Engineer: Which surface of the target does this nanobody cover?

Analyst: It lies across a glycine-rich loop and the surrounding helices of thymidylate kinase from Candidatus Kinetoplastibacterium. The structures and the binding changes alike are computed, not measured.

Engineer: The target sequence is: MIVPGKFITFDGIDGAGKSTQAYWLANFLKSKGIDLVLTREPGGTKLGENIRDLILNTDMFVETETLLLFAARFEHFKKIIEPSLLSGKWVICDRFIDSTYAYQGYGKKLDINLIRDLESWVNFSLQPDITFLFDISFEVMNLRFINNKDLDKFEKKDKLFFDNIRKGYIKRAEIDSKRIKIINAANSINEIQTEIINYINFDRTI

The starting binder is: EVQLVESGGGLVQAGGSLRLSCVASGINYLTDFMAWYRQPPGNERDWVATINRKRRKYADSVKGRFTVSRDNAKNTLYLQMNSLEPEDTATYYCWDADFQIWGQGTLVTVSS

A model of the two together, with the target as the first chain:
């Protein structure tokens, strides 16, 4: 009987640096002999990548967007995540269900109960063992993305949207602090990497 | 390692068009939050355009002439540059906000 692999998700607002750390962790674990899959949502399957393109290129109601996200998520889980974990491979996934709560729920004001109902309906057999949530302020993110001379070009609604998503992520971490670990994305790369390793080692994931 | 590689630069007459490409390698997808910058000879690197999910923004100097887009199947970010002016002469860089990395740049020269 094969022990299922560890399911690790990375989440946070765009520009927080989570992809750097997910990529780094994947390579670090491979160097320790761990067989794993690095993947992302929406996407990870041919159908999921097509759904991602629809979401990114088509105006739609937030309900439609959320249904499409869950359709991509179900396909991704059944074709990639679940088989990998059950075969003993680890999965590192860049975004998962917490993203939908934060972006569609808190950011776009979709009724959280709808998202909870969809989560219950898909009823995934395996849940993330740990989620690294990258937290960053609007101001720090702006300095990383566009230099200081472009700060005045962001609209007030951009900041409000960012702040609502950030609050949504923090709310998720408050509800499930055993699974969701908040990472201060303003810390140095080495500090973040050390913190991630400590969480994994303390959970006896290696 | 994750790398961004720009291409499509070259010499073009004023009024002409070019399409720049930025390909991600070392990972098989683009992130949601990317940008184009340019550095005119002897000057600072200037912001040109941003794409963040559905949202596209442009510097005033290029608005209406330049279009940023992406093709996730080809793992490629594009910058379509129309009605080029000599002032558009620069090395153009793509940037990924989440990986915090730059490409190597591609030179665009617009002759009068």
């Amino acid at each position: 009987m094969i022990v299922p692999g560890k399911f690790i998700t990375f989440d946070g607002i765009d520009g927080a640096g989570k992809s750097t750390q997910a990529y780094w962790l994947a390579n670090f674990l491979k160097s320790k002999g761990i067989d794993l899959v690095l993947t992302r949502e929406p996407g990870g399957t041919k159908l999921g990548e097509n759904i991602r393109d629809l979401i990114l290129n088509t105006d739609m109601f937030v309900e439609t967007e959320t249904l499409l996200l869950f359709a991509a998520r179900f396909e991704h889980f059944k074709k990639i995540i679940e088989p990998s974990l059950l075969s003993g491979k680890w999965v590192i996934c860049d975004r998962f269900i917490d993203s939908t709560y934060a972006y569609q729920g808190y950011g776009k004001k979709l009724d959280i109960n709808l998202i909870r109902d969809l989560e219950s309906w898909v009823n995934f057999s395996l849940q993330p063992d740990i989620t690294f949530l990258f937290d960053i302020s609007f101001e720090v993110m702006n300095l990383r993305f566009i230099n200081n001379k472009d700060l005045d070009k962001f609209e007030k609604k951009d900041k409000l949207f960012f702040d609502n998503i950030r609050k949504g992520y923090i709310k998720r971490a408050e509800i499930d602090s055993k699974r969701i670990k908040i990472i201060n994305a303003a810390n140095s790369i080495n500090e973040i990497q050390t913190e991630i390793i400590n969480y994994i080692n303390f959970d006896r994931t290696i | 390692e994750v790398q961004l590689v720009e291409s499509g630069g070259g010499l073009v007459q004023a009024g002409g068009s070019l399409r720049l490409s930025c390909v991600a390698s070392g990972i098989n997808y683009l992130t949601d939050f990317m940008a184009w910058y340019r550095q005119p000879p002897g000057n600072e690197r200037d912001w040109v355009a941003t794409i963040n999910r559905k949202r596209r923004k442009y510097a005033d100097s290029v608005k209406g002439r330049f279009t940023v887009s992406r093709d996730n199947a080809k793992n490629t970010l594009y910058l379509q540059m129309n009605s080029l002016e000599p002032e558009d002469t620069a090395t153009y860089y793509c940037w990924d906000a989440d990986f915090q990395i730059w490409g190597q740049g591609t030179l665009v020269t617009v002759s009068s």

Numbering runs sequentially along each chain, with no antibody scheme. Each variant is compared with the parent, the best design so far, and its edits carry forward only if it does better. Which way does F33V shift affinity?

Analyst: Downward; predicted affinity drops. In CDR1, F33 rests against the target's D14, M141 and F145. Valine may be a poor substitute for that ring in this setting, but the variant has no reliable pose to confirm it.

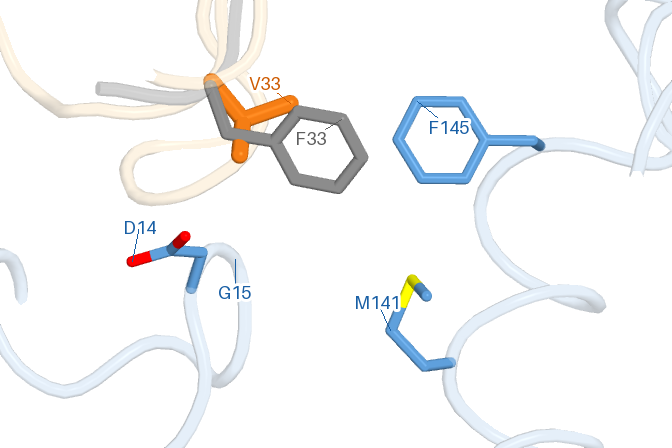
F33V near target D14, G15, M141 and F145, with the old side chain gray, the new one orange and target residues blue. Dashes in these pictures mark polar contacts in a single prediction; only those that persist from model to model count as bonds in the text.

Engineer: After K54R+Q100N, does the binder attach better?

Analyst: No, it is predicted to attach less well. K54 in CDR2 hydrogen-bonds to the backbone of target I55 and T58, while Q100 in CDR3 leans on target R144. The variant cannot be placed with confidence, and neither edit can be blamed alone.

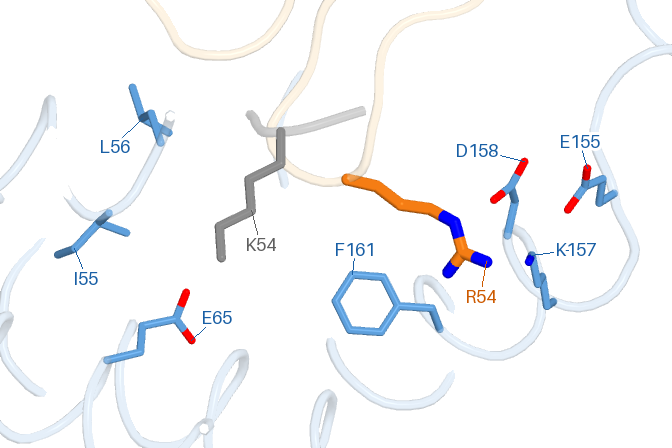
K54R, laid onto the parent's pose, near target I55, L56, D158 and F161.

Engineer: Say we put in R53I+R55E. Gain, loss or no real change?

Analyst: A predicted loss. These CDR2 arginines form salt bridges, R53 with target D14 and R55 with target D158. The new arrangement is uncertain, but isoleucine has no charge and glutamate could repel D158. Either edit may contribute.

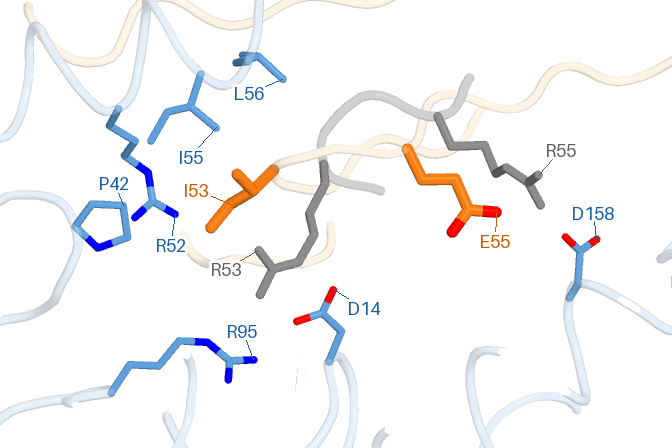
R53I+R55E with target D14, L56, R95 and D158.

Engineer: In which direction does G26A+Y29L move affinity?

Analyst: Neither; predicted affinity is about unchanged. In CDR1, position 26 only grazes target Y23 before and after. Y29 lies against target R40 and hydrogen-bonds to target D94, whereas leucine just brushes R40. The binder's E1 also loses its backbone hydrogen bond to Y23, so those bonds appear dispensable.

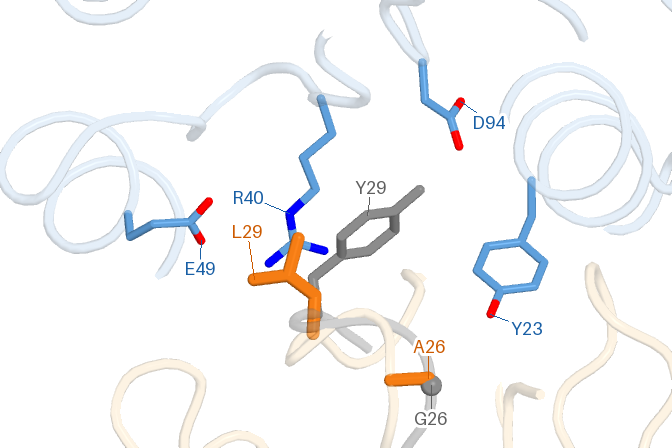
G26A+Y29L with target Y23, R40, E49 and D94.

Engineer: Does N52D make the binder hold on better?

Analyst: No, about as before in the prediction. N52 in CDR2 hardly reaches target D14. Aspartate makes fuller contact but brings like charges together, and the binder's Q100 loses contact with target R144. These effects may cancel.

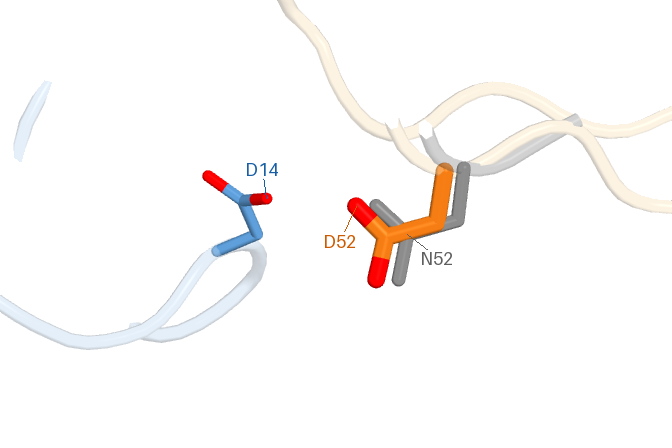
N52D beside target D14.

Engineer: Suppose we make Y29M+R53F. Gain, loss or neither?

Analyst: No real change is predicted. M29 keeps the contact with target R40 without the bond to D94. F53 trades the salt bridge to target D14 for packing against target I55 and L56, and removes a positive charge near target R95. Binder I27 also meets target Y23 as E1 loses its bond there. The new packing may offset the lost polar contacts.

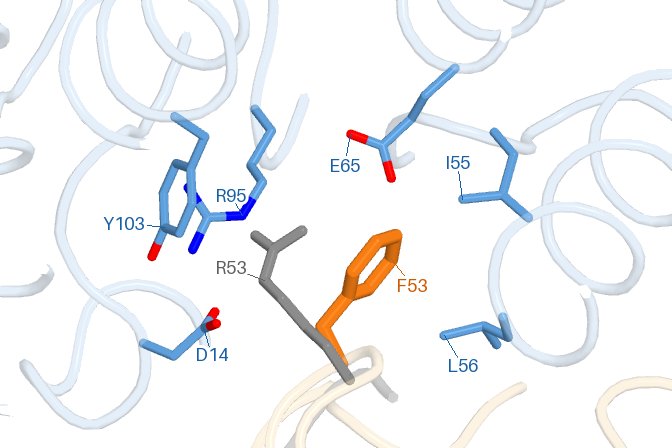
R53F among target D14, I55, L56, R95 and Y103.

Engineer: Where does D98L send affinity?

Analyst: Sharply downward, by the prediction. D98 in CDR3 hydrogen-bonds to the target backbone at G15, A16, G17 and S19, and forms a salt bridge with target K18. Backbone amides beside a lysine make a natural nest for an anion. Leucine offers it nothing comparable, which probably explains why no credible pose emerges.

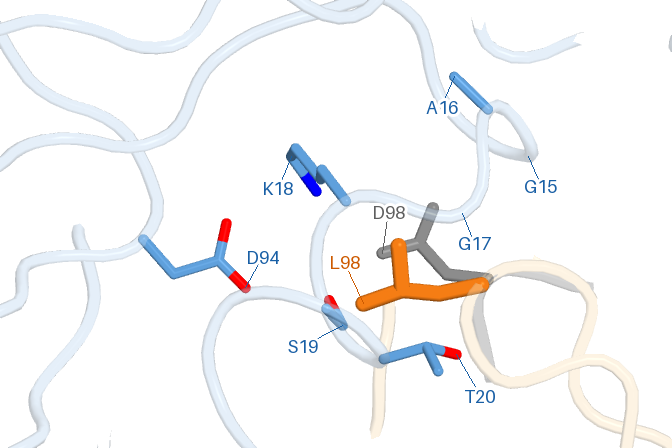
D98L, laid onto the parent's pose, beside target G15 through T20.

Engineer: With F33Y+A35K, does the binder attach better?

Analyst: No, weaker attachment is expected. Tyrosine adds a hydroxyl to the ring beside target M141 and F145, and lysine puts a long, charged chain where CDR1's A35 only skims F145. Either could suit that greasy patch poorly, though the variant's placement is too uncertain to tell.

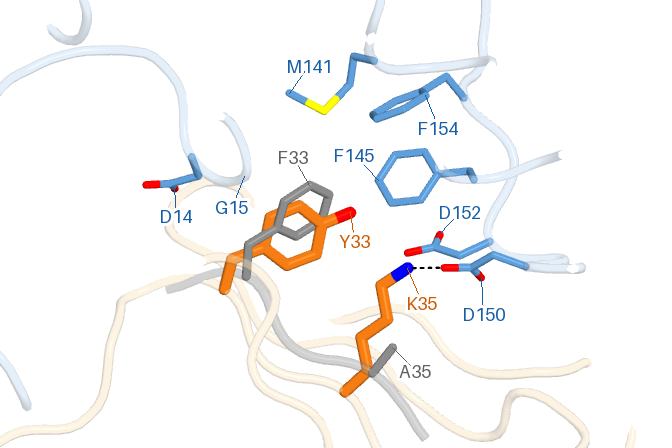
F33Y+A35K with target D14, M141, F145 and F154.

Engineer: Say we introduce Y29L+R56Y. Does binding gain or lose?

Analyst: Neither, as modelled. L29 lies against target R40 without the bond to D94. Position 56 in CDR2 stays peripheral, grazing target N57 as arginine and both L56 and N57 as tyrosine. At target Y23, binder I27 gains a contact and E1 loses its hydrogen bond.

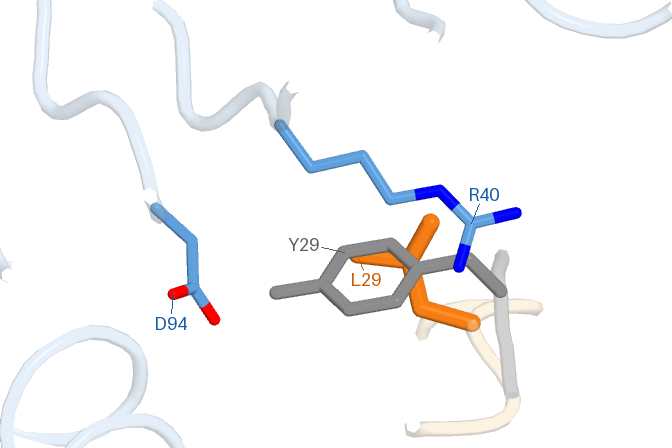
Y29L with target R40 and D94.

Engineer: Which way does Y29W shift affinity?

Analyst: Upward; predicted affinity rises, and this variant becomes the parent. Tryptophan gives up the bond to target D94 but spreads across the target strand at L38, T39 and R40. Its broader ring plausibly accounts for the gain. Meanwhile, binder D98 loses its side-chain hydrogen bond and packing with target S19 and sits nearer target D14.

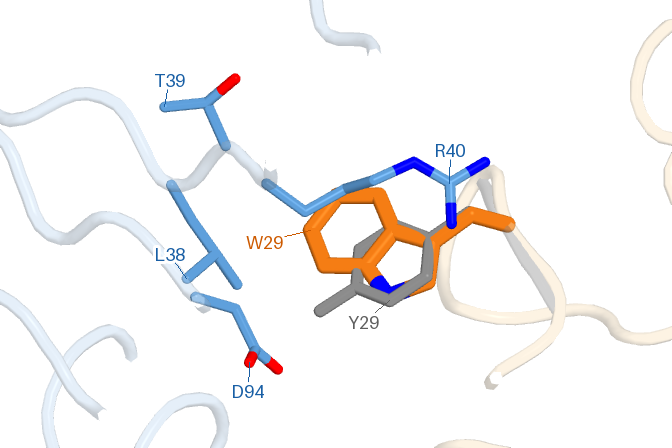
Y29W with target L38, T39, R40 and D94.

Engineer: Does the binder attach better with K54R alone?

Analyst: No, less well in the model. Lysine lies against target L56 and bonds to the backbone of T58. Arginine instead reaches target D158 and F161, with small shifts around binder D98 and F99. Despite a new salt bridge to D158, the lysine's original site seems more valuable.

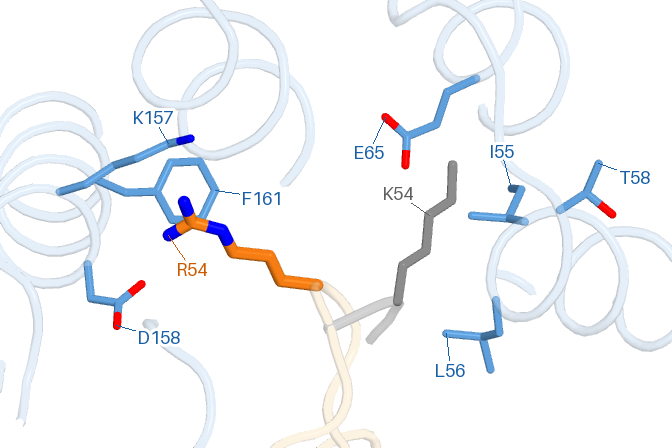
K54R with target L56, T58, D158 and F161.

Engineer: Take R53K. Gain, loss or no real change?

Analyst: A computed loss. Lysine keeps the salt bridge to target D14 and the packing against L56 and Y103. The binder even adds contacts, from D60 to target K153 and from F99 to target Y23. The contacts do not explain this result.

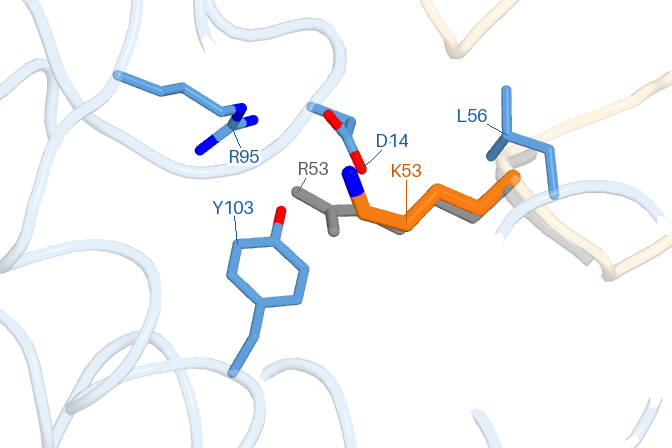
R53K with target D14, L56, R95 and Y103.

Engineer: What does N52R+F99Q do to affinity?

Analyst: Predicted affinity falls steeply. Binder N52 scarcely meets target D14, while F99 in CDR3 rests on target S19 and bonds through its backbone to T20. Arginine may crowd the interface, or glutamine may support the neighbouring D98 less well. There is no trustworthy pose, and the two effects cannot be separated.

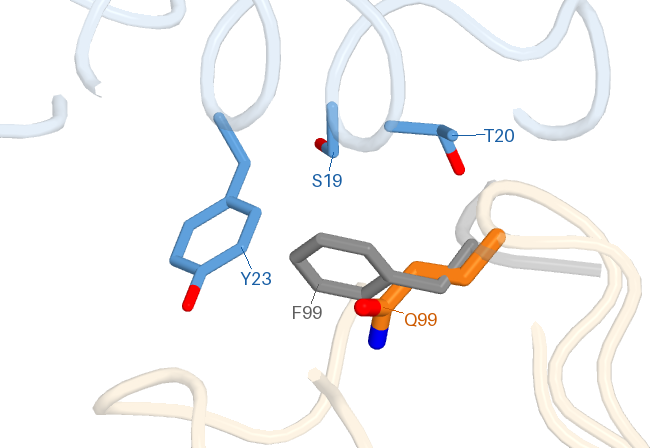
F99Q with target S19, T20 and Y23.

Engineer: Is attachment any better after D98N?

Analyst: No, it is predicted to be far weaker. Asparagine retains hydrogen bonds to target G15 and T20 but loses those to A16 and G17, along with the salt bridge to K18. Since its shape is so close to aspartate's, the negative charge is probably what this loop needs.

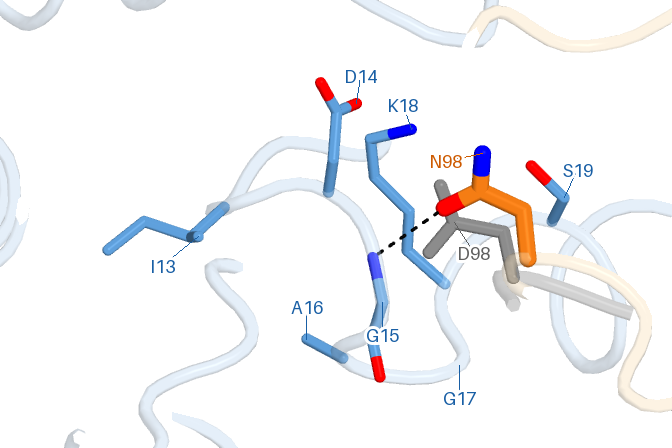
D98N beside target I13 through S19.

Engineer: Say we combine K54H+D98N. Gain, loss or neither?

Analyst: A large predicted loss. N98 again lacks the salt bridge to target K18. H54 leaves target L56 and T58 for Y103 and F161, while binder R53 loses its hold on target D14 and Y103. D98N alone is enough for a large drop, so histidine's share is unclear.

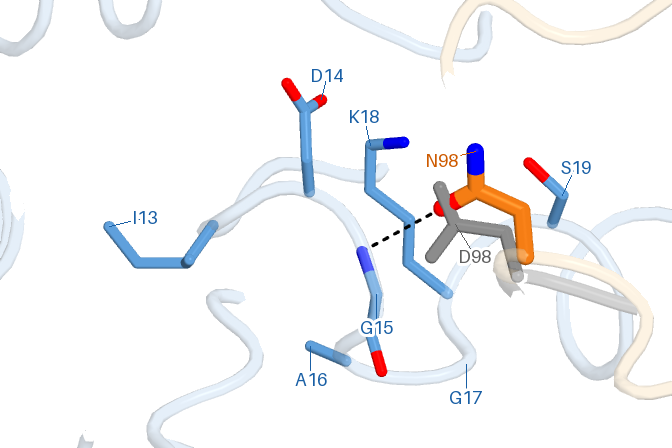
D98N in the paired variant, with target G15, A16, G17 and K18.

Engineer: In which direction does R53P move affinity?

Analyst: Far downward, as computed, with no dependable pose. Arginine's contacts with target D14, L56 and Y103 are presumably lost. Yet phenylalanine is tolerated here in Y29M+R53F, so charge alone is an unlikely explanation. Proline may also distort the CDR2 backbone.

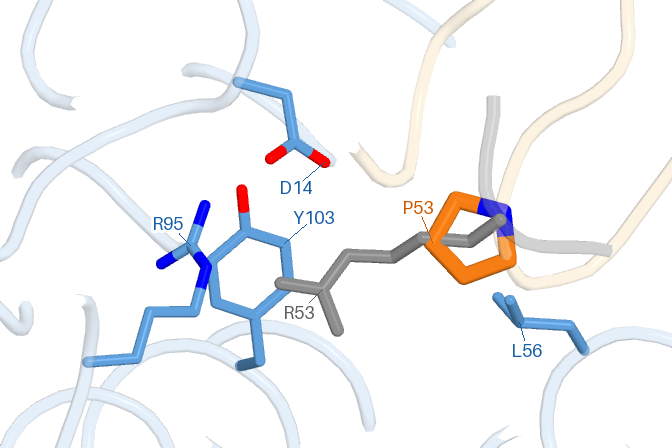
R53P with target D14, L56, R95 and Y103.

Engineer: Does G26L help the binder attach?

Analyst: No, it is expected to attach less well. In this parent, G26 makes a backbone hydrogen bond to target Y23. Leucine only brushes that residue, although binder R55 gains contact with target F161. Since alanine is tolerated in G26A+Y29L, leucine's bulk may be the trouble.

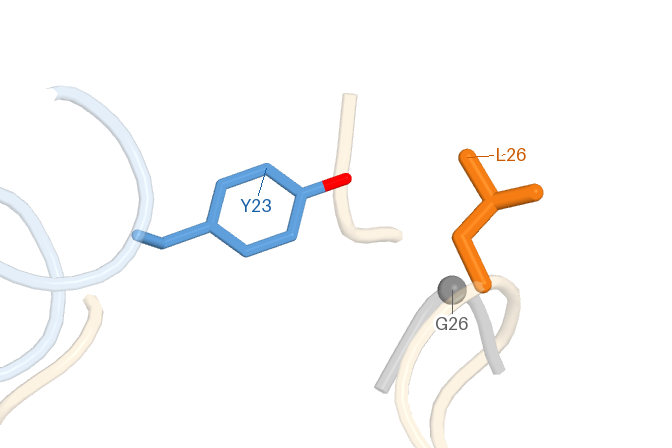
G26L beside target Y23.

Engineer: Suppose we make D32L+F33S. Gain, loss or no real change?

Analyst: A predicted gain, and both edits carry forward. In CDR1, D32 forms a salt bridge with target R52 but sits near the like charge of target D14. Leucine instead nestles against target D14 and L56. S33 keeps contact with D14 while giving up target G15 and F145. New hydrogen bonds join binder N52 to target D14 and binder N72 to target R52, and binder A97 meets target G15. Less repulsion and a closer fit may explain the gain, but neither edit is isolated.

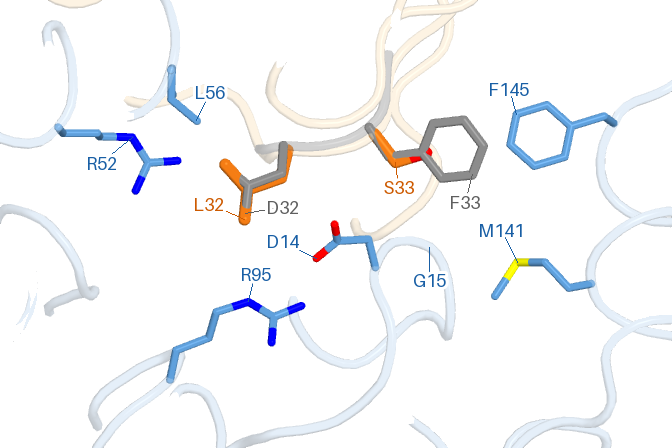
D32L+F33S with target D14, G15, R52, L56 and F145.

Engineer: Which design is best overall?

Analyst: The one carrying Y29W+D32L+F33S. It is predicted to bind far better than the start, with moderate confidence in its modelled interface. Its sequence is: EVQLVESGGGLVQAGGSLRLSCVASGINWLTLSMAWYRQPPGNERDWVATINRKRRKYADSVKGRFTVSRDNAKNTLYLQMNSLEPEDTATYYCWDADFQIWGQGTLVTVSS

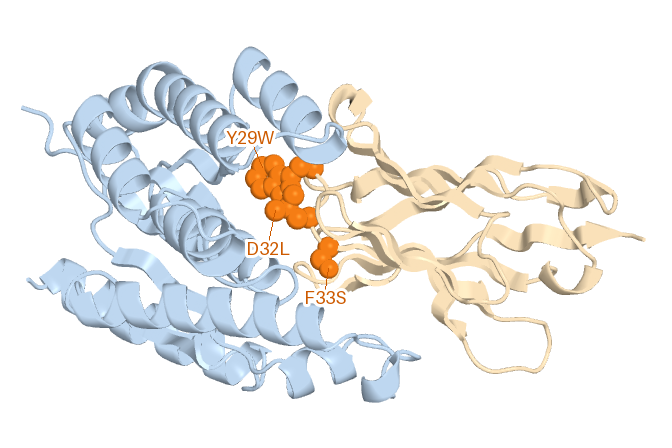
The whole complex, with the target pale blue, the binder pale orange and the Y29W+D32L+F33S side chains as orange spheres.

Engineer: So what does this target want from a binder?

Analyst: Above all, the predictions favor aspartate at binder position 98, set among the target loop's backbone amides and paired with its K18. In CDR1 they favor a broad aromatic at 29 over target L38 to R40, and leucine at 32 together with serine at 33 beside target D14. In CDR2 they favor keeping lysine at 54, against the target backbone, and arginine at 53, although phenylalanine there is tolerated in one pairing. Binder R55 and K57 pair with target D158, W95 covers target R144 and F145, and F99 rests on target S19, but no variant isolates their contributions.

The predictions argue against a neutral residue at binder position 98, proline or lysine at 53, arginine at 54, leucine at 26 and valine on its own at 33. Even conservative swaps deserve caution here, since D98N, R53K and K54R all weaken predicted binding.